User: The target is ribonuclease P protein subunit p14 from Endopterygota: MRYLDVSLELPNDSNREISAVFLKKHVMQAVKKLFGAVGAKSQVDILKYNVSDRRFVLRCQSDSYVRLRAALTLASDYEGEPCVYTVHKASANLLSLAADSRTFVH
The starting design is a 76-residue minibinder: STDDERMGNNSPEEIARNRAVVAEAREKIEAKAKAKGLSPKEVYLLEKRLKNLEGLSPFYSEAQMKVLARLLVNQA

The predicted pose of the binder on its target:
């Protein structure tokens, strides 16, 4: 398994609330757009979602990681609004990822 | 993050070739952005996407990077 610390930015609609269900749908649509129905069979889960910051953890299978990263890179709009995903960190261990997200700012 | 780059399987030479693919895509995107007269927010998003594409350099073959770079240029 791989765990990704991800954020979504909508510069023209920074206060938009997006449910975890719609967020997962958007991610899976981005994967399907690039890799077709075969790529869309990969399981992706949204964990630890902070709605106000649009910051979340994606969980995927290790063999899906590279395809997921490509889909997040090319995703360019959310319901007609410009968007960008940023992958802050990736890890095989959720606890390690959560510890890193609490790192000090010096 | 250099941590993601260290987790990839590509050699330093393959990473360098992939970064060159991204550099070529950047030139094409910047030319399109200038021609279209994009706003500062639109330029910010394109730069973020180019940086995200460059972050794939440790993981993708040059052929895969060229496909992704072409798709990104076409989005602009």
């Amino acid at each position: 398994m791989r765990y990704l610390d991800v954020s979504l930015e909508l510069p023209n609609d920074s206060n938009r609330e997006i449910s975890a269900v719609f967020l997962k749908k958007h991610v899976m649509q981005a994967v399907k757009k690039l890799f077709g129905a075969v790529g869309a069979k990969s399981q992706v889960d949204i964990l630890k979602y902070n709605v106000s910051d649009r910051r979340f953890v994606l969980r995927c299978q290790s063999d899906s990681y590279v395809r997921l990263r490509a889909a997040l890179t090319l995703a360019s709009d959310y319901e007609g609004e410009p968007c960008v995903y940023t992958v802050h960190k990736a890890s095989a261990n959720l606890l390690s990822l959560a510890a890193d997200s609490r790192t000090f700012v010096h | 993050s250099t941590d993601d780059e260290r987790m990839g399987n590509n050699s330093p030479e393959e990473i360098a070739r992939n970064r060159a693919v991204v550099a070529e895509a950047r030139e094409k995107i910047e030319a399109k952005a200038k021609a279209k007269g994009l706003s500062p927010k639109e330029v910010y998003l394109l730069e973020k996407r180019l940086k995200n594409l460059e972050g794939l350099s440790p993981f993708y073959s040059e052929a895969q990077m060229k496909v992704l770079a072409r798709l990104l240029v076409n989005q602009a």
Where do they meet?

Advisor: The binder's third and fourth helices and the loop between them cover a helical stretch of the target, from Tyr65 to Leu74. The third helix also reaches the target's strands around Glu9 and Val84. All structures and outcomes here are computed predictions, untested by experiment.

User: Take the best design so far as the parent sequence each time. Is N52Q favourable or unfavourable for binding?

Advisor: Neither; it is predicted to be neutral. In the binder's third helix, Asn52 rests on target Thr73 and hydrogen-bonds to the Tyr85 backbone. The longer glutamine keeps Thr73, adds Thr86 and bonds to the Val87 backbone instead, apparently an even trade. The parent sequence stays.

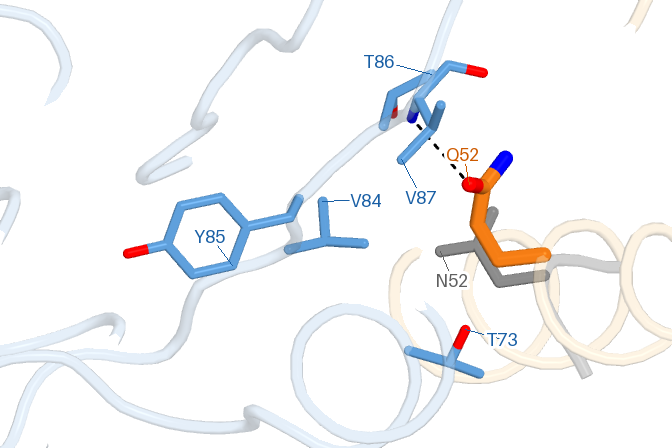
N52Q, with the old side chain gray, the new one orange, and target residues including Thr73, Tyr85 and Val87 blue. Each close-up shows one of several predicted models, with close polar atoms joined by dashes; a bond that most other predictions lack is treated as absent in the text.

User: Is binding better after E42M, or not?

Advisor: Not better; predicted binding is unchanged. Neither glutamate nor methionine at this third-helix position holds a steady target contact, and the swap is not kept.

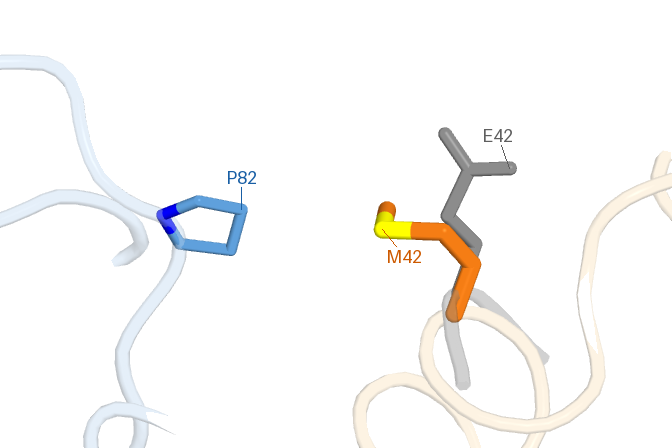
E42M beside target Pro82.

User: Do K48F and N52Y together make the binder less effective?

Advisor: Yes, far less effective in the prediction. The variant gives up Lys48's salt bridge to target Glu9 and Asn52's backbone bond. It has no reliable placement, so a poor fit of rings against these polar partners is only an inference.

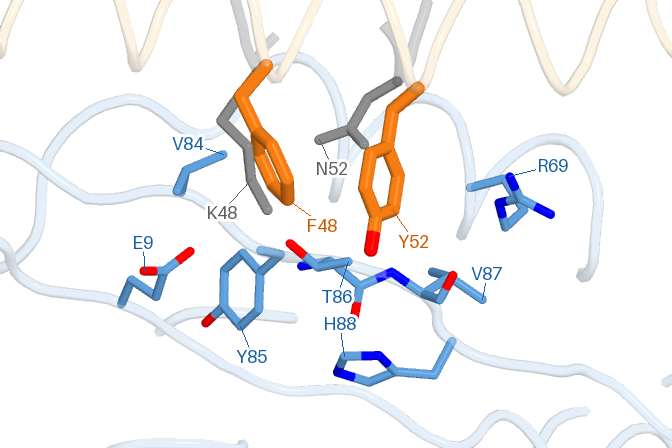
K48F and N52Y overlaid on the parent's pose, near target Glu9, Val84 and Tyr85.

User: Would D3S be a step backward?

Advisor: No, more like standing still, by prediction. Neither aspartate nor serine at this first-helix position steadily engages the target, so the charge seems dispensable here. Asp3 stays.

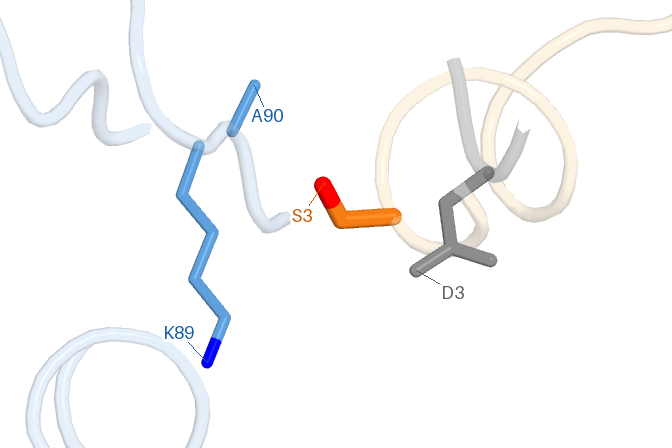
D3S near target Lys89 and Ala90.

User: What happens to affinity when N10D is introduced?

Advisor: Predicted affinity holds steady. This binder loop residue has no lasting target contact as amide or acid. Elsewhere, binder Lys41 gains a hydrogen bond to target Asn12, but the swap is not carried forward.

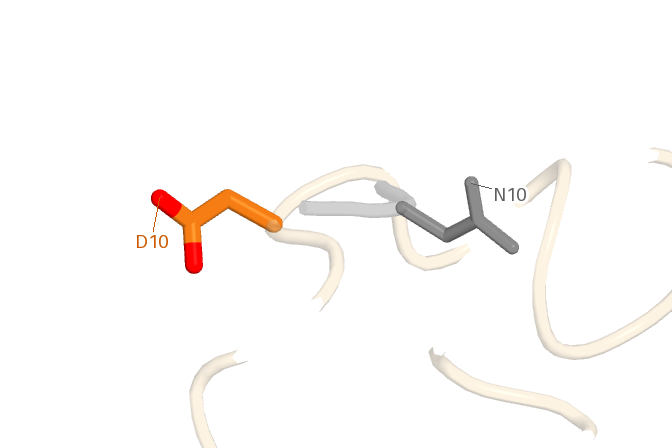
N10D, with the parent overlaid on the variant's pose and no target residue close enough to draw.

User: Is the combination R49Y, N52H, L56E and L72Y favourable or unfavourable?

Advisor: Strongly unfavourable, as modelled. In the parent sequence, Arg49 and Asn52 bond to the target's backbone, Leu56 lies against target Arg69 and Ala70, and Leu72 covers target Leu74. Polar and hydrophobic contacts change at once and the variant's placement is uncertain, so no single swap takes the blame.

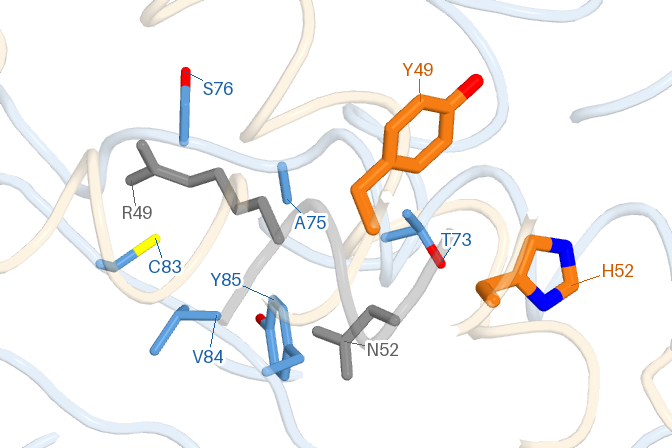
R49Y and N52H overlaid on the parent's pose, near target Thr73, Ser76, Cys83 and Tyr85.

User: Is binding better after Y60R?

Advisor: Not better; it is computed to be about the same. Tyr60, in the binder's loop, bonds to the backbone of target Val66 and leans on Val66 and Ala70. Arginine loses Ala70 but preserves both Val66 interactions, which may suffice. Tyr60 stays.

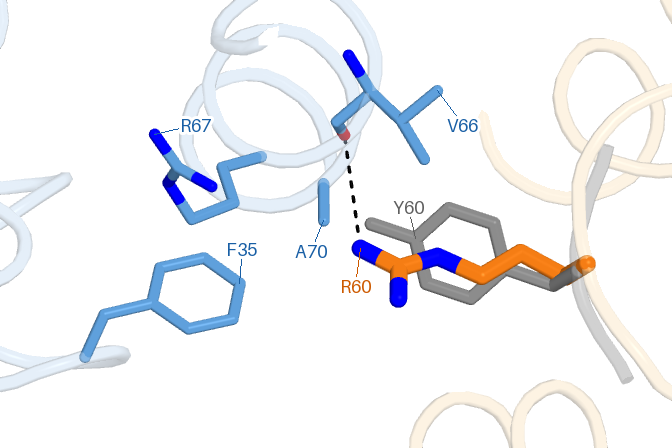
Y60R with target Phe35, Val66, Arg67 and Ala70.

User: Do D3Y, K48N, R49S and N52F render the binder less effective?

Advisor: Yes, much less, according to the prediction. Shorter, uncharged replacements for binder Lys48 and Arg49 probably cannot reach target Glu9, Ser76 and Cys83, and a phenylalanine side chain cannot supply Asn52's hydrogen bond. No trustworthy complex emerges to confirm this.

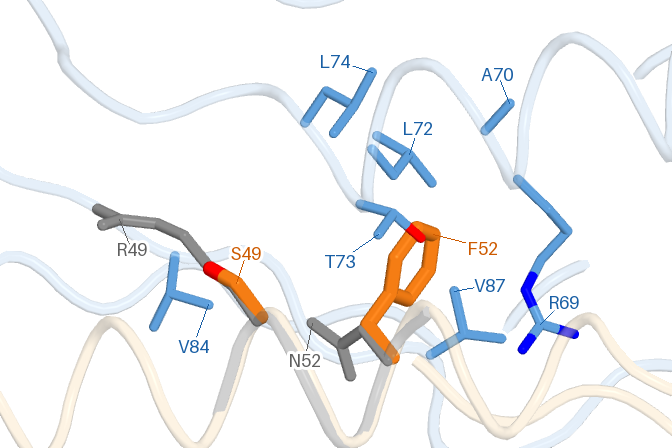
N52F and R49S overlaid on the parent's pose, near target Thr73, Leu74, Val84 and Val87.

User: Would R49M alone be a step backward?

Advisor: Yes, predicted binding worsens. Binder Arg49 hydrogen-bonds to the backbones of target Ser76 and Cys83. Methionine still lies against Ser76 but has no donor group, suggesting that those bonds matter beyond simply filling the space.

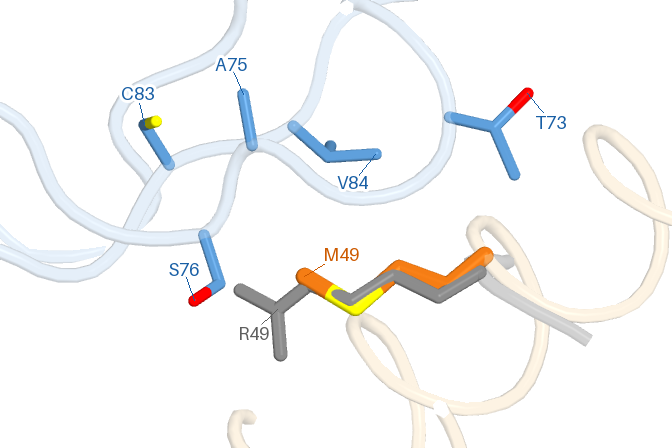
R49M with target Ser76, Cys83 and Val84.

User: What happens to affinity with M65F?

Advisor: Predicted affinity rises, and this variant becomes the parent sequence. Position 65, in the binder's fourth helix, has no steady target contact before or after, so the contacts do not explain the gain.

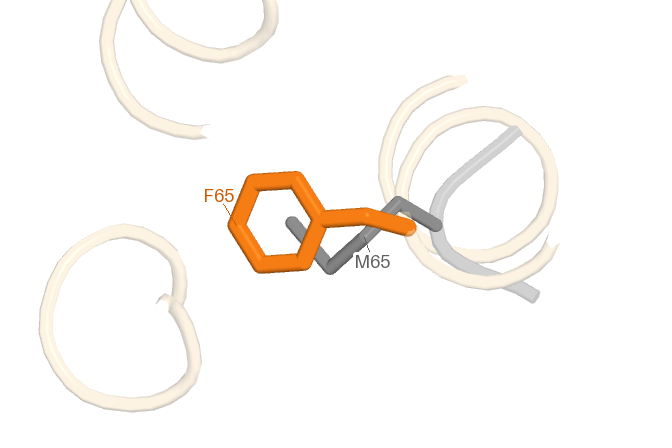
M65F, with no target residue close enough to draw.

User: Are M7V and E42M together favourable or unfavourable?

Advisor: Favourable in the prediction, and both carry forward. In the current parent, first-helix Met7 touches target Arg2, Tyr65, Ala90 and Ser91. The shorter valine lets these go, while binder Met42 gains a nonpolar contact with target Pro82.

Binder Glu5 also picks up a salt bridge to target Arg2 and a backbone hydrogen bond to Tyr65, while binder Asp4 and Leu45 lose target Arg69 and Val84, respectively. E42M alone looks neutral on the earlier parent, so the credit cannot be assigned.

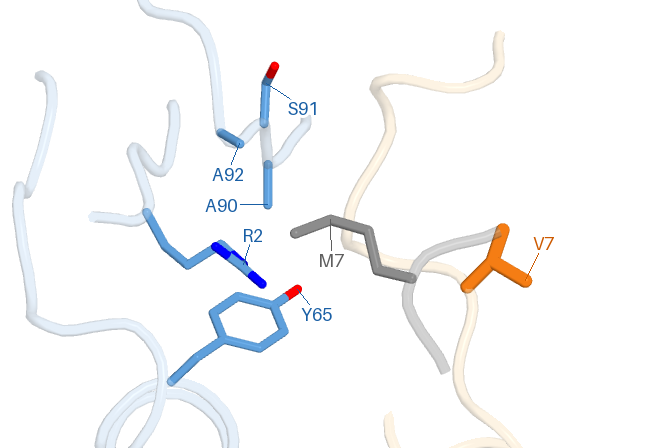
M7V with target Arg2, Tyr65, Ala90 and Ser91.

User: Is binding better after D3E, V7M, K41T and N52Q, or not?

Advisor: Better, yes, as modelled, making this the new parent sequence. Restored Met7 meets target Arg2 and Tyr65. Gln52 trades the target's Tyr85 backbone for that of Val87 and adds packing against Thr73 and Thr86. Glu3 rests on target Ser91 in place of a backbone bond, and Thr41 keeps lysine's contact with target Pro11.

Binder Asp4 now engages target Tyr65 and Arg69, Leu45 regains target Val84, and binder Glu5 loses its contacts. N52Q alone looks neutral on the starting design, so the gain belongs to the set.

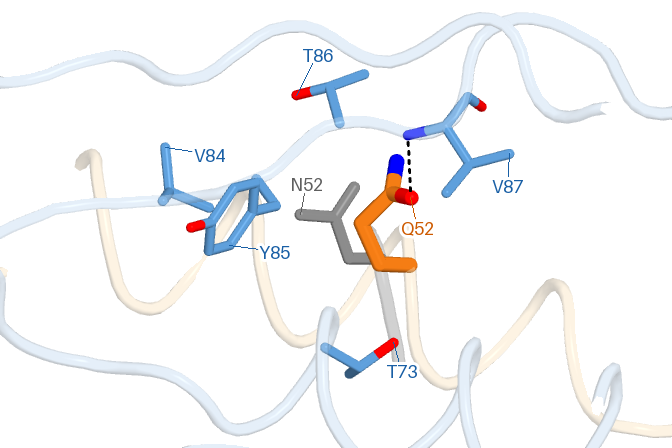
N52Q with target Thr73, Tyr85, Thr86 and Val87.

User: Do D4L, L45M, R49S and Q75F make the binder less effective?

Advisor: Yes, it is expected to be far less effective. Leu4 packs around target Tyr65 but forfeits the Arg69 salt bridge. Ser49 bonds to the backbone of target Thr73 instead of Ser76 and Cys83. Phe75 touches target Ser76 but loses the Leu74 backbone bond, and Met45 shifts from target Pro11 toward Ser76 and Cys83. The new packing apparently cannot repay the lost polar bonds.

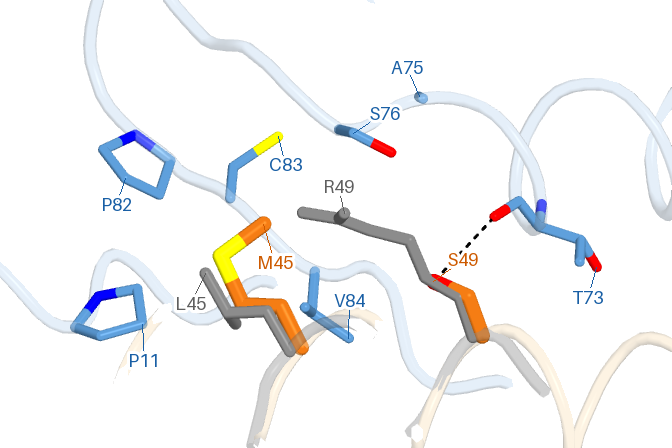
L45M and R49S with target Pro11, Thr73, Ser76 and Cys83.

User: Would M7E, T41L, Q52E and Y60F be a step backward?

Advisor: Yes, modelled binding worsens. Glu7 loses methionine's hold on target Arg2 and Tyr65, and Phe60, lacking a hydroxyl, keeps its packing but drops the bond to target Val66. Binder Leu41 and Glu52 retain the old contacts. Either loss, or the added negative charge, could contribute.

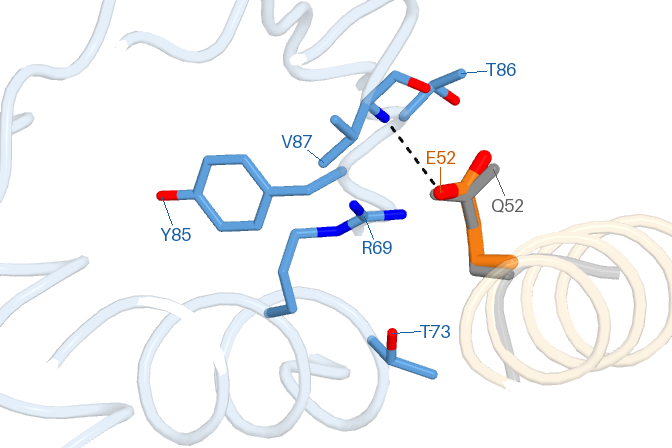
Q52E with target Arg69, Thr73, Thr86 and Val87.

User: What happens to affinity when L53K is introduced?

Advisor: Predicted affinity falls sharply, with no dependable bound arrangement. Leu53, in the binder's third helix, only grazes target Thr73, so direct contact explains little. Perhaps it supports the binder's fold, or sits somewhere too sheltered for a charge.

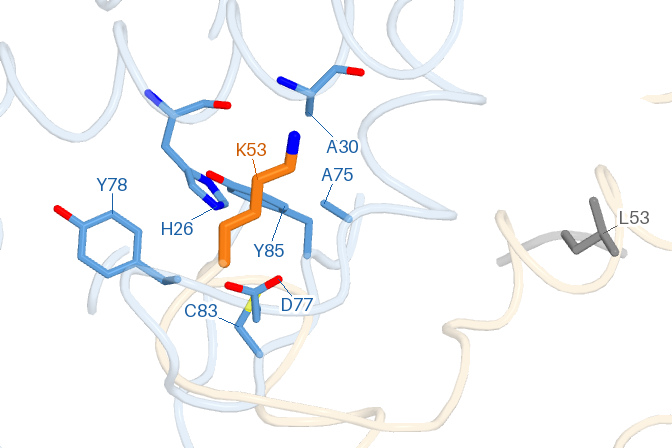
L53K overlaid on the parent's pose, near target Ala75, Asp77, Tyr78 and Tyr85.

User: Is R49M with F59Y favourable or unfavourable?

Advisor: Very unfavourable, by prediction. Met49 again lacks the bonds to target Ser76 and Cys83, while loop residue Tyr59 keeps phenylalanine's contacts with target Tyr65 and Val66. Binder Met7 and Leu68 lose target Tyr65 and Ala70, respectively, though Gln75 gains a bond to target Ser76. The drop exceeds that for R49M alone, but the parent differs too, so F59Y is not necessarily responsible.

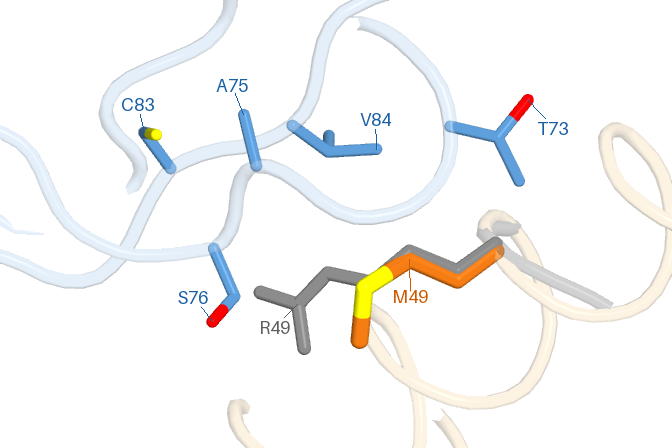
R49M with target Thr73, Ser76 and Cys83.

User: Is binding better after E3V, Q52Y, L53H and Q75V?

Advisor: No, it is predicted to be far worse. The swaps remove the glutamines that bond to the backbones of target Val87 and Leu74, replace Glu3 beside target Ser91, and put a polar ring at binder position 53. Any of these may matter, as the variant cannot be placed with confidence.

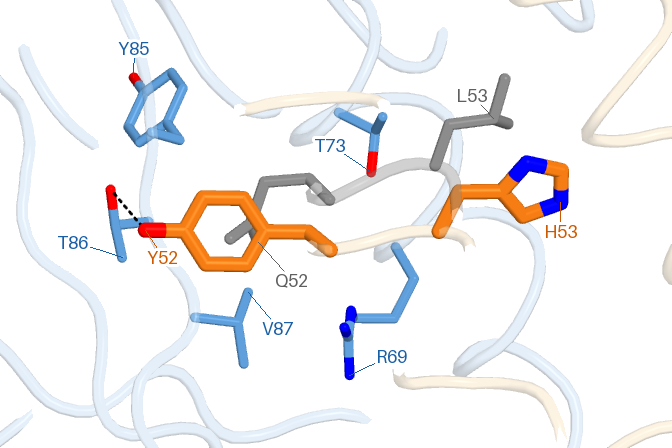
Q52Y and L53H with target Arg69, Thr73, Tyr85 and Val87.

User: Do M7Q and L53Q render the binder less effective?

Advisor: Yes, far less effective, as computed. Polar amides replace Met7, which lies on target Arg2 and Tyr65, and binder Leu53. The new contacts are uncertain. The result fits a need for a hydrophobic residue at 53, though this pair does not isolate it.

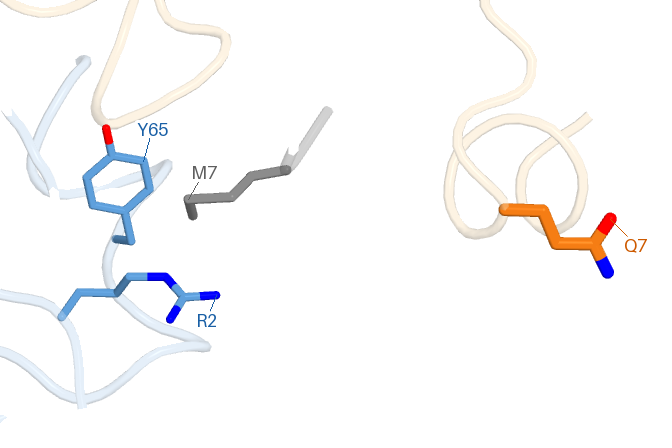
M7Q overlaid on the parent's pose, beside target Arg2 and Tyr65.

User: Which design is best overall?

Advisor: The one carrying D3E, K41T, E42M, N52Q and M65F: STEDERMGNNSPEEIARNRAVVAEAREKIEAKAKAKGLSPTMVYLLEKRLKQLEGLSPFYSEAQFKVLARLLVNQA
It is predicted to bind far better than the start, with a confidently modelled interface.

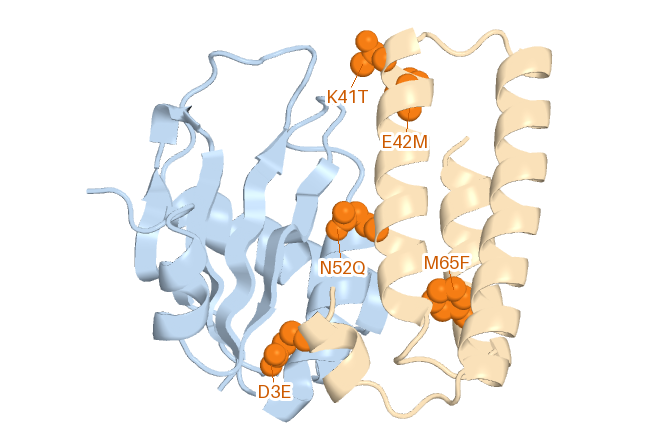
The whole final complex, with the target pale blue, the binder pale orange and side chains that differ from the start as orange spheres.

User: What does this target want from a binder?

Advisor: The predictions favour polar side chains that reach the target's backbone. Binder Arg49, bonding to target Ser76 and Cys83, has the clearest support. The best design also has an amide at 52, Gln75 bonding to target Leu74, Tyr44 and Lys48 pairing with target Glu9, and Asp4 bridging to target Arg69. At binder position 60, tyrosine or arginine can donate the bond to target Val66.

Around these, the favoured design supplies hydrophobic cover: Met42 and Leu45 by target Pro82, Met7 and Phe59 on target Tyr65, Leu56 and Leu68 on target Ala70, and Leu71 and Leu72 on target Leu74. The predictions also prefer binder Phe65 and Leu53, despite little or no target contact. They argue against removing Arg49, making position 53 charged or polar, or trading several polar bonds for bulk. Rings at 52 also fare badly, though they appear only alongside other swaps.